# Designing a minibinder against a DUF4251 domain-containing protein

The target is a DUF4251 domain-containing protein from Lewinellaceae.

Target sequence: MNKFMPLTIGLVMLSLGLSAQTLGEKYQLPEEPGELRADGVYQLPASLLPDKKDDLNAFFRFYPDGTFIVYHSRVSPKTKPEVFQTNCNFQYVSSAPAPFNKDYTLKTSGNISRARIAYPDKAVLLEFDVRKDVIATTVRTLDLDGKLIGQTTQYVMHFQQITWPAGSGN

Starting binder: MYKVYKVRVIAKRIDGDDDELYEITMDVLADLPEFLIFLGVNNMLRERGFVVKDMDIDNNIREIEVN

Computed backbone of the complex, before any changes:
């Protein structure tokens, strides 16, 4: 028997005087190649919600075995490292609903690591260009014929170190 | 003005009965790739005590204003 109770979570949106000014940023990647670091997370600065007060950032954690997860948080590792030490792990994030693949595996060549996330009607390609403590992350979505859906998106991710608890491995 | 997708989620409370399901709707920014929307919405709802069982993104773009 399936009971269904509608619930609308009302996000509190404060009406603030906004000054529009996000300067178009120049991506200044270090020229030096780097290696993926496993002793922390890489923050992807992407807003999820229109209300920036509840903004979540995505944090990529790369494991030495070539897997990775994405953990979203409103706080940073600097201010609340214990939140990451508790929740930024494979067991917590792998409960994401289908159809999302929970096993993200990298194929690495030099300072470039790639992952493919397959869906029934499309694929998402991730490319991580590692430069010191910065990753240029490229996202492409392709249909089944290999044609780009929408636009290629690029983000610049910055590393933040976290001391992981013993046994926090994948 | 923000361009958004409407996201509709079927969820249960973390400590609730498996047959007690909730429908939750929200607007998310339309310039994010879908996999980040799914992961972000899932994490946000888990922080609020829900386990996501299903999620639908209506990728018909709507414009909204936040004042």
């Amino acid at each position: 028997m399936n009971k269904f109770m509608p619930l609308t979570i009302g996000l509190v949106m404060l009406s603030l005087g906004l000054s529009a000014q996000t300067l178009g940023e120049k991506y200044q990647l270090p020229e030096e190649p780097g290696e993926l670091r496993a002793d922390g997370v890489y923050q992807l600065p992407a807003s999820l919600l229109p209300d920036k007060k509840d903004d979540l950032n995505a944090f990529f954690r790369f494991y030495p075995d070539g897997t990775f997860i994405v953990y979203h948080s409103r706080v940073s590792p600097k201010t609340k490292p214990e939140v990451f030490q508790t929740n930024c792990n494979f067991q917590y994030v792998s409960s994401a609903p289908a159809p999302f693949n929970k096993d993200y595996t990298l194929k690495t060549s030099g300072n470039i690591s790639r992952a493919r996330i397959a869906y029934p009607d499309k694929a998402v390609l991730l490319e991580f260009d590692v430069r010191k403590d910065v990753i240029a992350t490229t996202v492409r979505t392709l249909d089944l014929d290999g044609k780009l859906i929408g636009q290629t998106t690029q983000y610049v991710m910055h590393f933040q170190q976290i001391t992981w608890p013993a046994g926090s491995g994948n | 003005m923000y361009k958004v997708y409407k996201v509709r989620v079927i969820a249960k409370r973390i400590d609730g009965d498996d047959d007690e399901l909730y429908e939750i709707t929200m607007d998310v920014l339309a310039d994010l790739p879908e996999f980040l929307i799914f992961l972000g919405v899932n994490n946000m709802l888990r922080e609020r005590g829900f386990v996501v069982k299903d999620m639908d993104i209506d990728n018909n773009i709507r414009e909204i204003e936040v004042n």

Every structure and binding outcome here comes from prediction, not from measurement.

## 1. Binder positions 23, 32 and 42

Our calculations indicate that swapping E to F at position 23, L to S at position 32 and N to V at position 42 strongly disfavors complex formation. The comparison is always with the template, the best design so far, here the starting binder.

In the template, binder loop residue L32 rests against target A46 and L48, binder N42 grazes target A96 and P97, and binder E23 has no lasting partner. The mutant cannot be placed reliably. Losing leucine's nonpolar surface is a plausible cause, but the swaps are not separated. None is kept.

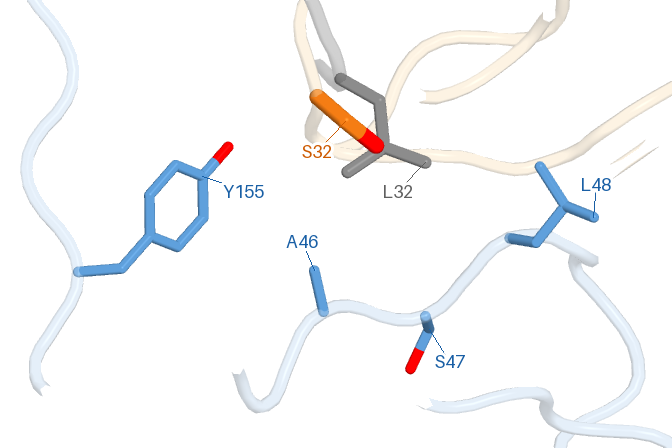
L to S at position 32, overlaid on the template's pose near target A46, S47 and L48, with the old side chain gray, the new one orange and target residues blue. In every panel, a dashed line is a polar contact in that particular model; a bond that most other predictions lack is treated as absent in the text.

## 2. Binder position 43

With the swap N to A at position 43, predicted affinity goes up.

Binder N43, in the helix, lies against target H72 and hydrogen-bonds to its backbone. Alanine keeps the packing without the bond, and binder M44 loses touch with target L56. A polar group must shed water to enter an interface, and this hydrogen bond may not repay that cost. The mutant becomes the template.

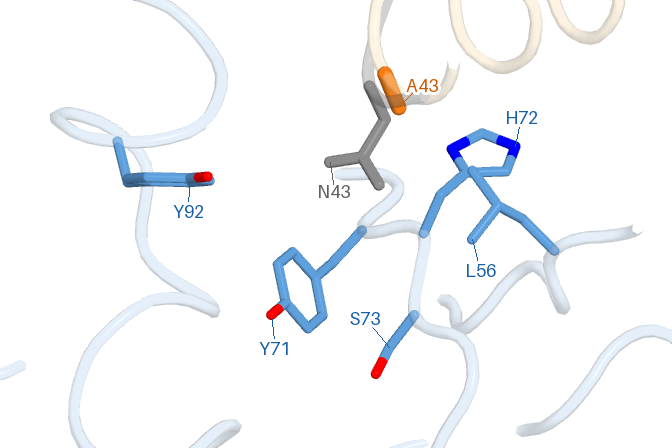
N to A at position 43, with target L56, H72 and Y92.

## 3. Binder positions 28, 34 and 35

After V to E at position 28, E to R at position 34 and F to R at position 35, the binder is expected to bind far more loosely.

In the template, binder V28 touches target L48, binder E34 forms a salt bridge with target K122, and binder F35 sits among target I117, V124 and L126. No dependable complex emerges for the mutant. Each swap is suspect, since two bring charge to hydrophobic surfaces and the other sets a positive charge beside a lysine. The template stays.

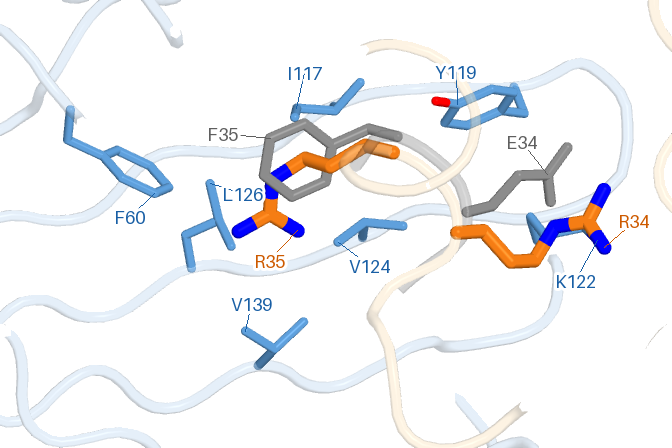
E to R at position 34 and F to R at position 35, overlaid on the template's pose near target I117, K122, V124 and L126.

## 4. Binder position 33

Our calculations indicate that P to M at position 33 disfavors complex formation.

Both versions of this loop residue touch target V139. Methionine adds a backbone hydrogen bond to target Y155, which binder L36 now also reaches, so the contacts do not explain the loss. Proline may help by holding the loop in shape just before the helix, and it is retained.

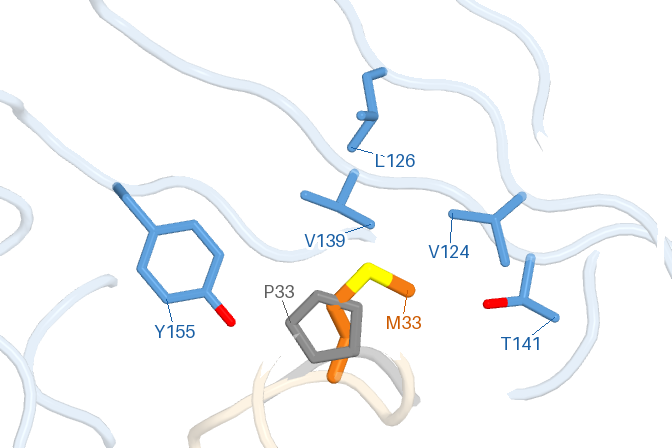
P to M at position 33, with target V139, T141 and Y155.

## 5. Binder positions 42, 47 and 48

With N to K at position 42, E to Q at position 47 and R to Y at position 48, predicted affinity drops sharply.

Binder N42 only brushes the target, but binder E47 and R48 form salt bridges with target R74 and D54, respectively. Glutamine and tyrosine lack the charges for those pairings, which may be why the mutant has no reliable placement, although the new lysine could contribute. All three swaps are discarded.

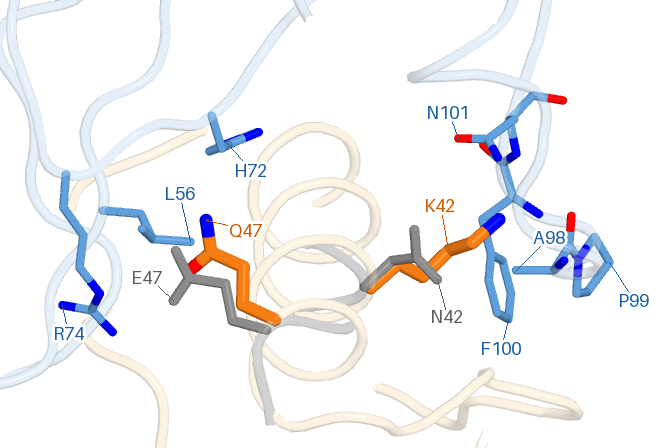
E to Q at position 47 and N to K at position 42, overlaid on the template's pose near target R74, A98 and F100.

## 6. Binder position 32

After L to K at position 32, the binder is expected to bind more loosely.

Leucine's contact with target L48 gives way to a hydrogen bond from lysine to the backbone of target S47. This lone swap suggests that nonpolar packing is worth more here than the new polar bond. The template keeps L32.

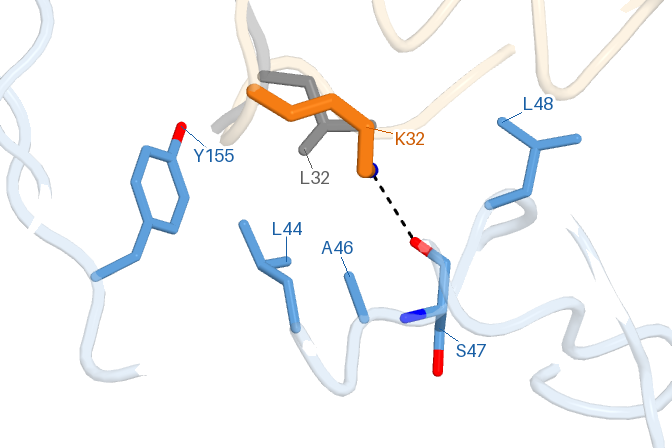
L to K at position 32, with target A46, S47 and L48.

## 7. Binder positions 38, 44 and 51

Our calculations indicate that F to R at position 38, M to Y at position 44 and V to A at position 51 together strongly disfavor the complex.

In the template, these binder residues meet target F100, L49 and P97, respectively. In the mutant the binder moves: its R38 skims target P97 and Y119, its A51 has no stable partner, and its Y44 lands on target V12 and L14. Contacts with target S47, L48 and P50 also disappear. Reduced hydrophobic surface at positions 38 and 51 may loosen the original seating, but no swap is isolated. The template stays.

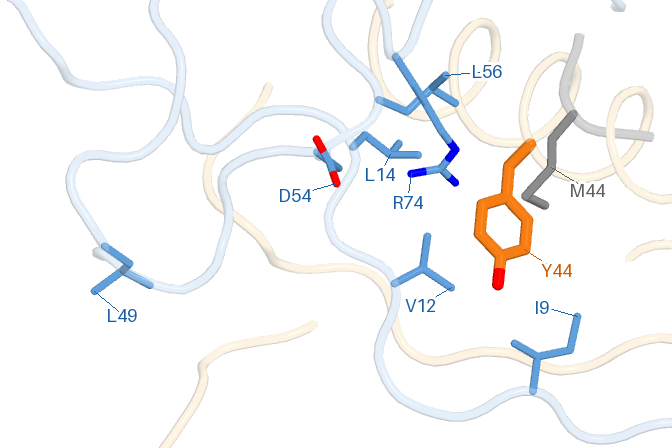
M to Y at position 44, with target V12, L14 and L49.

## 8. Binder position 54

With D to I at position 54, predicted affinity holds about steady.

This binder strand position makes no persistent contact with the target as either residue, which probably explains why so large a chemical change matters so little. The swap is not carried forward.

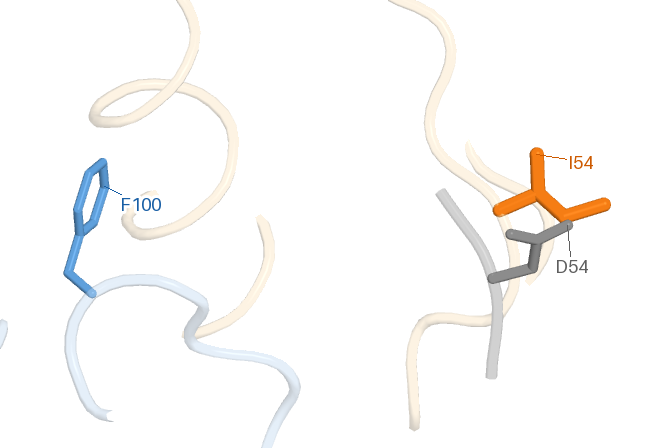
D to I at binder position 54, with target F100.

## 9. Binder positions 33, 47 and 66

After P to D at position 33, E to Y at position 47 and V to T at position 66, the binder is predicted to bind much more loosely.

In the template, binder P33 touches target V139, binder E47 pairs with target R74, and binder V66 lies against target D51. The mutant's position on the target is uncertain. A charge beside valine and the removal of a salt bridge are both reasonable explanations. The template is unchanged.

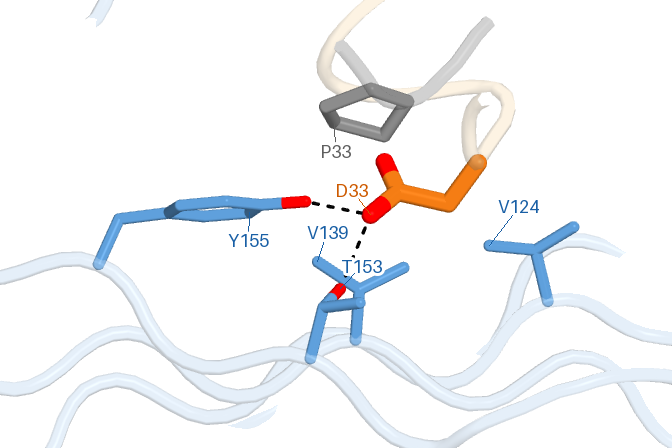
P to D at position 33, with target V139, T153 and Y155.

## 10. Binder positions 2, 44 and 59

Our calculations indicate that Y to K at position 2, M to Y at position 44 and N to F at position 59 together favor complex formation.

Binder K2, in the first strand, keeps tyrosine's contact with target P50 and adds a hydrogen bond to that residue's backbone. Binder Y44 covers target L49 as methionine does, while position 59 stays out of steady contact. Binder V41 and V66 let go of target L48 and D51, respectively.

The new bond may help, but credit belongs to the set, which becomes the template. Y44 also appears in mutant 7, so a losing combination need not condemn each member.

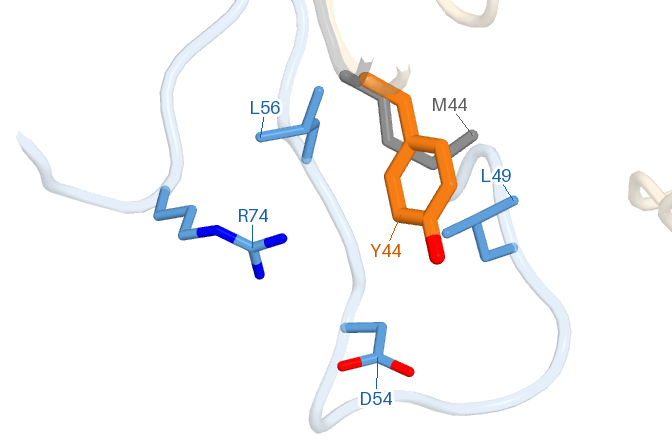
M to Y at position 44, with target L49, D54, L56 and R74.

## 11. Binder positions 36, 37 and 47

With L to H at position 36, I to Y at position 37 and E to W at position 47, modelled affinity falls steeply.

Binder L36 lightly touches a largely hydrophobic patch including target L44, F60 and V70, and histidine settles against target L44. Position 37 grazes target L48 either way. Binder W47 lies against target D54 and R74 but cannot replace glutamate's salt bridge, and the binder shifts. The missing charge pair or a polar ring in a greasy patch could be responsible. None of the swaps is kept.

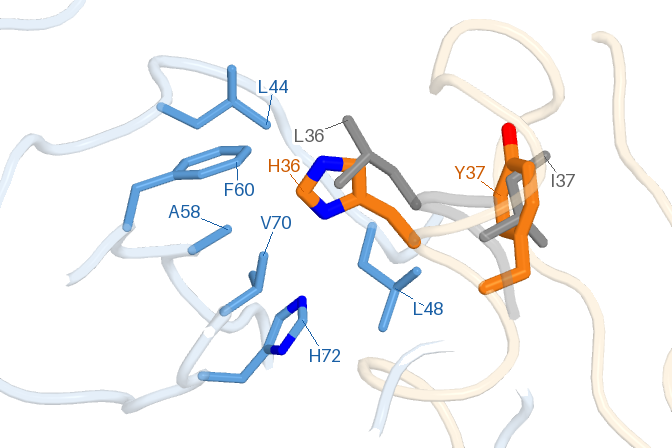
L to H at position 36 and I to Y at position 37, with target L44, L48, F60 and V70.

## 12. Binder positions 2, 43 and 44

After K to I at position 2, A to N at position 43 and Y to M at position 44, the binder is expected to bind far more weakly.

Binder I2 still touches target P50 but lacks lysine's hydrogen bond, and binder V4 and V66 lose that proline. Binder N43 regains its bond to the backbone of target H72, and binder M44 reaches target L56 as well as L49. The result agrees with the preference for alanine in mutant 2, though the loss cannot be divided among the swaps. The template stays.

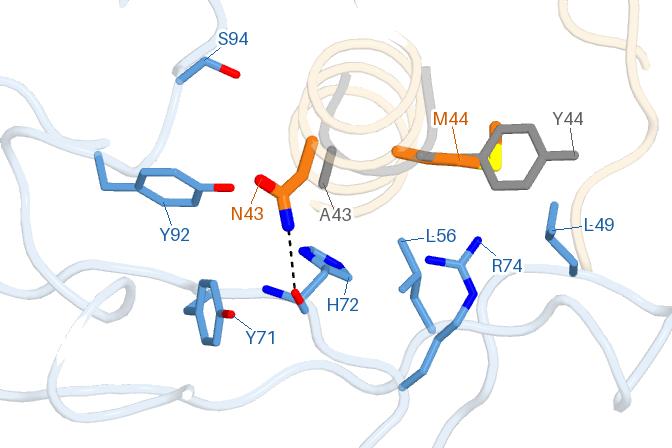
Y to M at position 44 and A to N at position 43, with target L49, L56 and H72.

## 13. Binder position 42

Our calculations indicate that N to I at position 42 is roughly neutral toward complex formation.

Asparagine rests on target F100, whereas isoleucine only skims target A96 and P97. That asparagine contact appears dispensable, which hints, without proving it, that mutants 1 and 5 suffer from their other swaps. The template keeps N42.

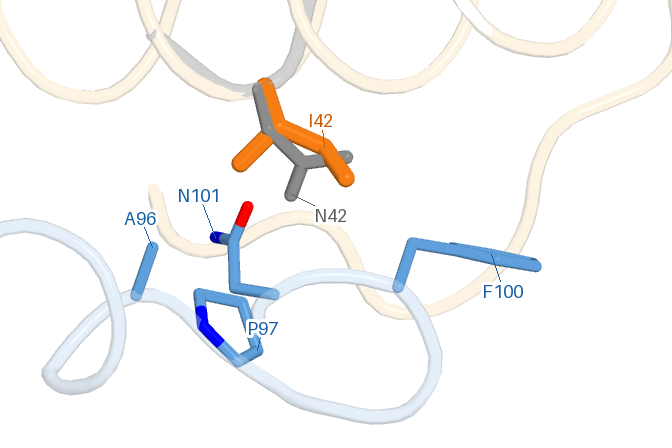
N to I at position 42, with target A96, P97 and F100.

## 14. Binder positions 13, 32 and 33

With R to K at position 13, L to K at position 32 and P to D at position 33, predicted affinity goes far down.

Binder R13 has no regular target partner, while binder L32 and P33 cover target L48 and V139. The mutant yields no trustworthy complex. Lysine at position 32 is already unfavorable alone, and charging its neighbor plausibly compounds the damage. These swaps are dropped.

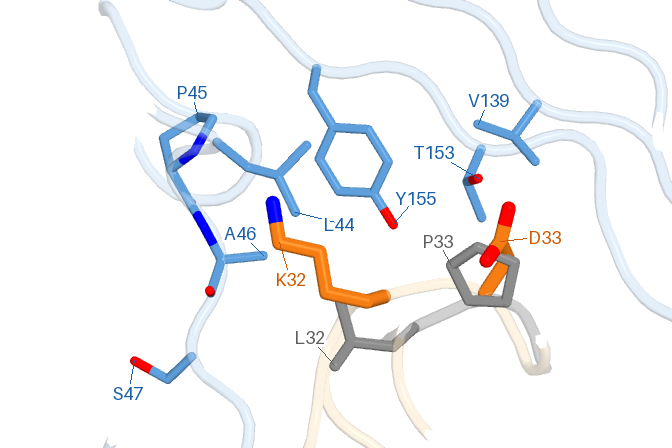
L to K at position 32 and P to D at position 33, overlaid on the template's pose near target A46, S47, V139 and Y155.

## 15. Binder position 29

After L to N at position 29, the binder is predicted to bind tighter.

Binder L29, in the second strand, lies along the target loop from S47 to P50, with a backbone-to-backbone hydrogen bond to target L48. Asparagine preserves that bond and still touches target L48 and P50. It adds hydrogen bonds to the backbones of target S47 and L49 and to the serine's side chain.

Elsewhere, binder L36 gains target F60, binder F38 leaves target F100, and binder K2 and R46 lose their bonds to the target backbone. An amide can both donate and accept hydrogen bonds, which probably suits this loop's exposed polar groups. The mutant becomes the template.

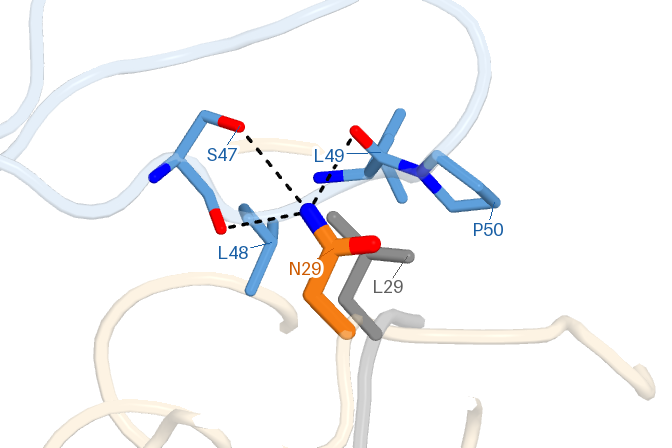
L to N at position 29, with target S47, L48, L49 and P50.

## 16. Binder position 29

Our calculations indicate that N to D at position 29 disfavors complex formation.

Of asparagine's contacts, aspartate retains only the backbone bond to target L48. Binder L36 loses target F60, while binder L39 and R46 pick up target N101 and Y92, respectively. Aspartate has nearly the same shape, but its charged side chain cannot donate hydrogen bonds, suggesting that the amide donor matters. The template keeps N29.

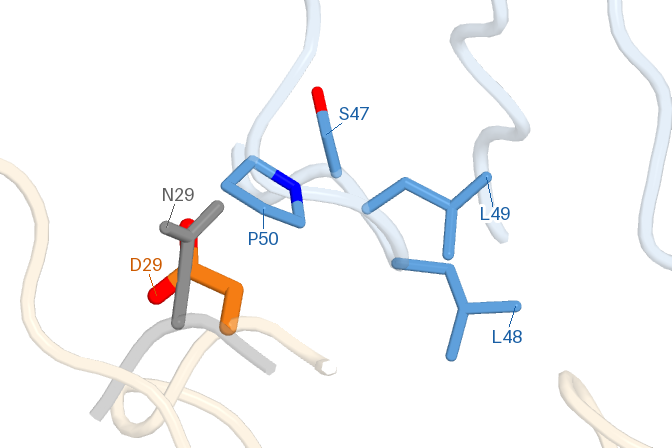
N to D at position 29, with target S47, L48, L49 and P50.

## 17. Binder position 35

With F to H at position 35, computed affinity drops sharply.

Binder F35 nestles among target V70, I117, V124 and L126, all on strands. Histidine meets only target V124 and V139, and binder E34 stops packing against target K122. A smaller, more polar ring apparently fills this hydrophobic hollow poorly. Phenylalanine stays.

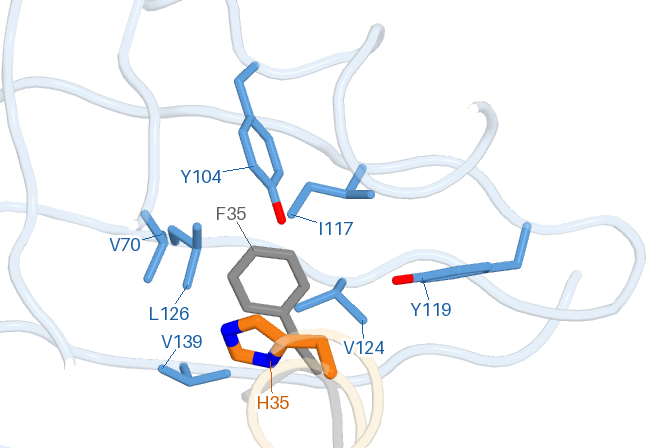
F to H at position 35, with target V70, I117, V124, L126 and V139.

## 18. Binder position 39

After L to F at position 39, the binder is expected to bind much more loosely.

Phenylalanine keeps leucine's contacts with target V70 and F100 and adds target Y104. Binder F35 gains target F60, but binder N29 loses its bond to the side chain of target S47. These changes hardly account for so large a loss, though the bulkier ring may disturb how the helix sits. Leucine stays.

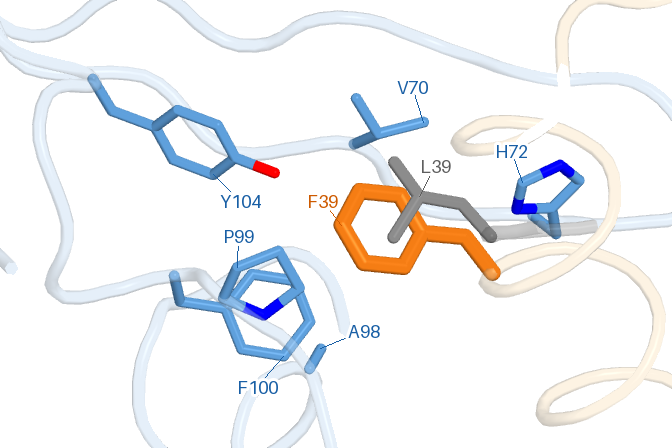
L to F at position 39, with target V70, F100 and Y104.

## What this target wants from a binder

The best design is mutant 15, predicted to bind far better than the start. It carries Y to K at position 2, L to N at position 29, N to A at position 43, M to Y at position 44 and N to F at position 59.

Final binder: MKKVYKVRVIAKRIDGDDDELYEITMDVNADLPEFLIFLGVNAYLRERGFVVKDMDIDFNIREIEVN

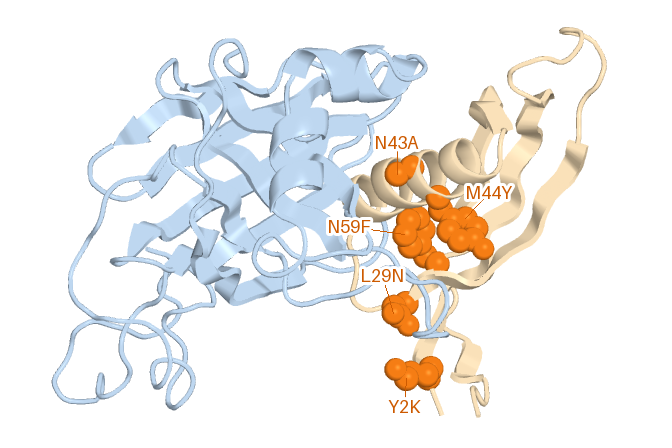
The whole final complex, with the target pale blue, the binder pale orange and side chains that differ from the start as orange spheres.

The predictions favor a binder helix with a closely fitted hydrophobic face: phenylalanine at position 35 against the target's strands, leucine at 39 against target V70 and F100, and a small alanine at 43 against target H72. In the preceding loop they favor nonpolar leucine at 32 and proline at 33. Along the target loop from S47 to P50, they favor a neutral, hydrogen-bonding amide at binder position 29.

Binder E34, E47 and R48 complement target K122, R74 and D54 and look worth keeping, although they are changed only in combinations. Likewise, binder K2, Y44 and F59 are supported only as a group. Binder positions 42 and 54 tolerate isoleucine without benefit.

The predictions argue against aspartate at binder position 29, lysine at 32, replacing proline at 33, a polar ring at 35, a bulkier ring at 39 and asparagine at 43. They favor matching each side chain's size and polarity to its patch of target over simply adding contacts.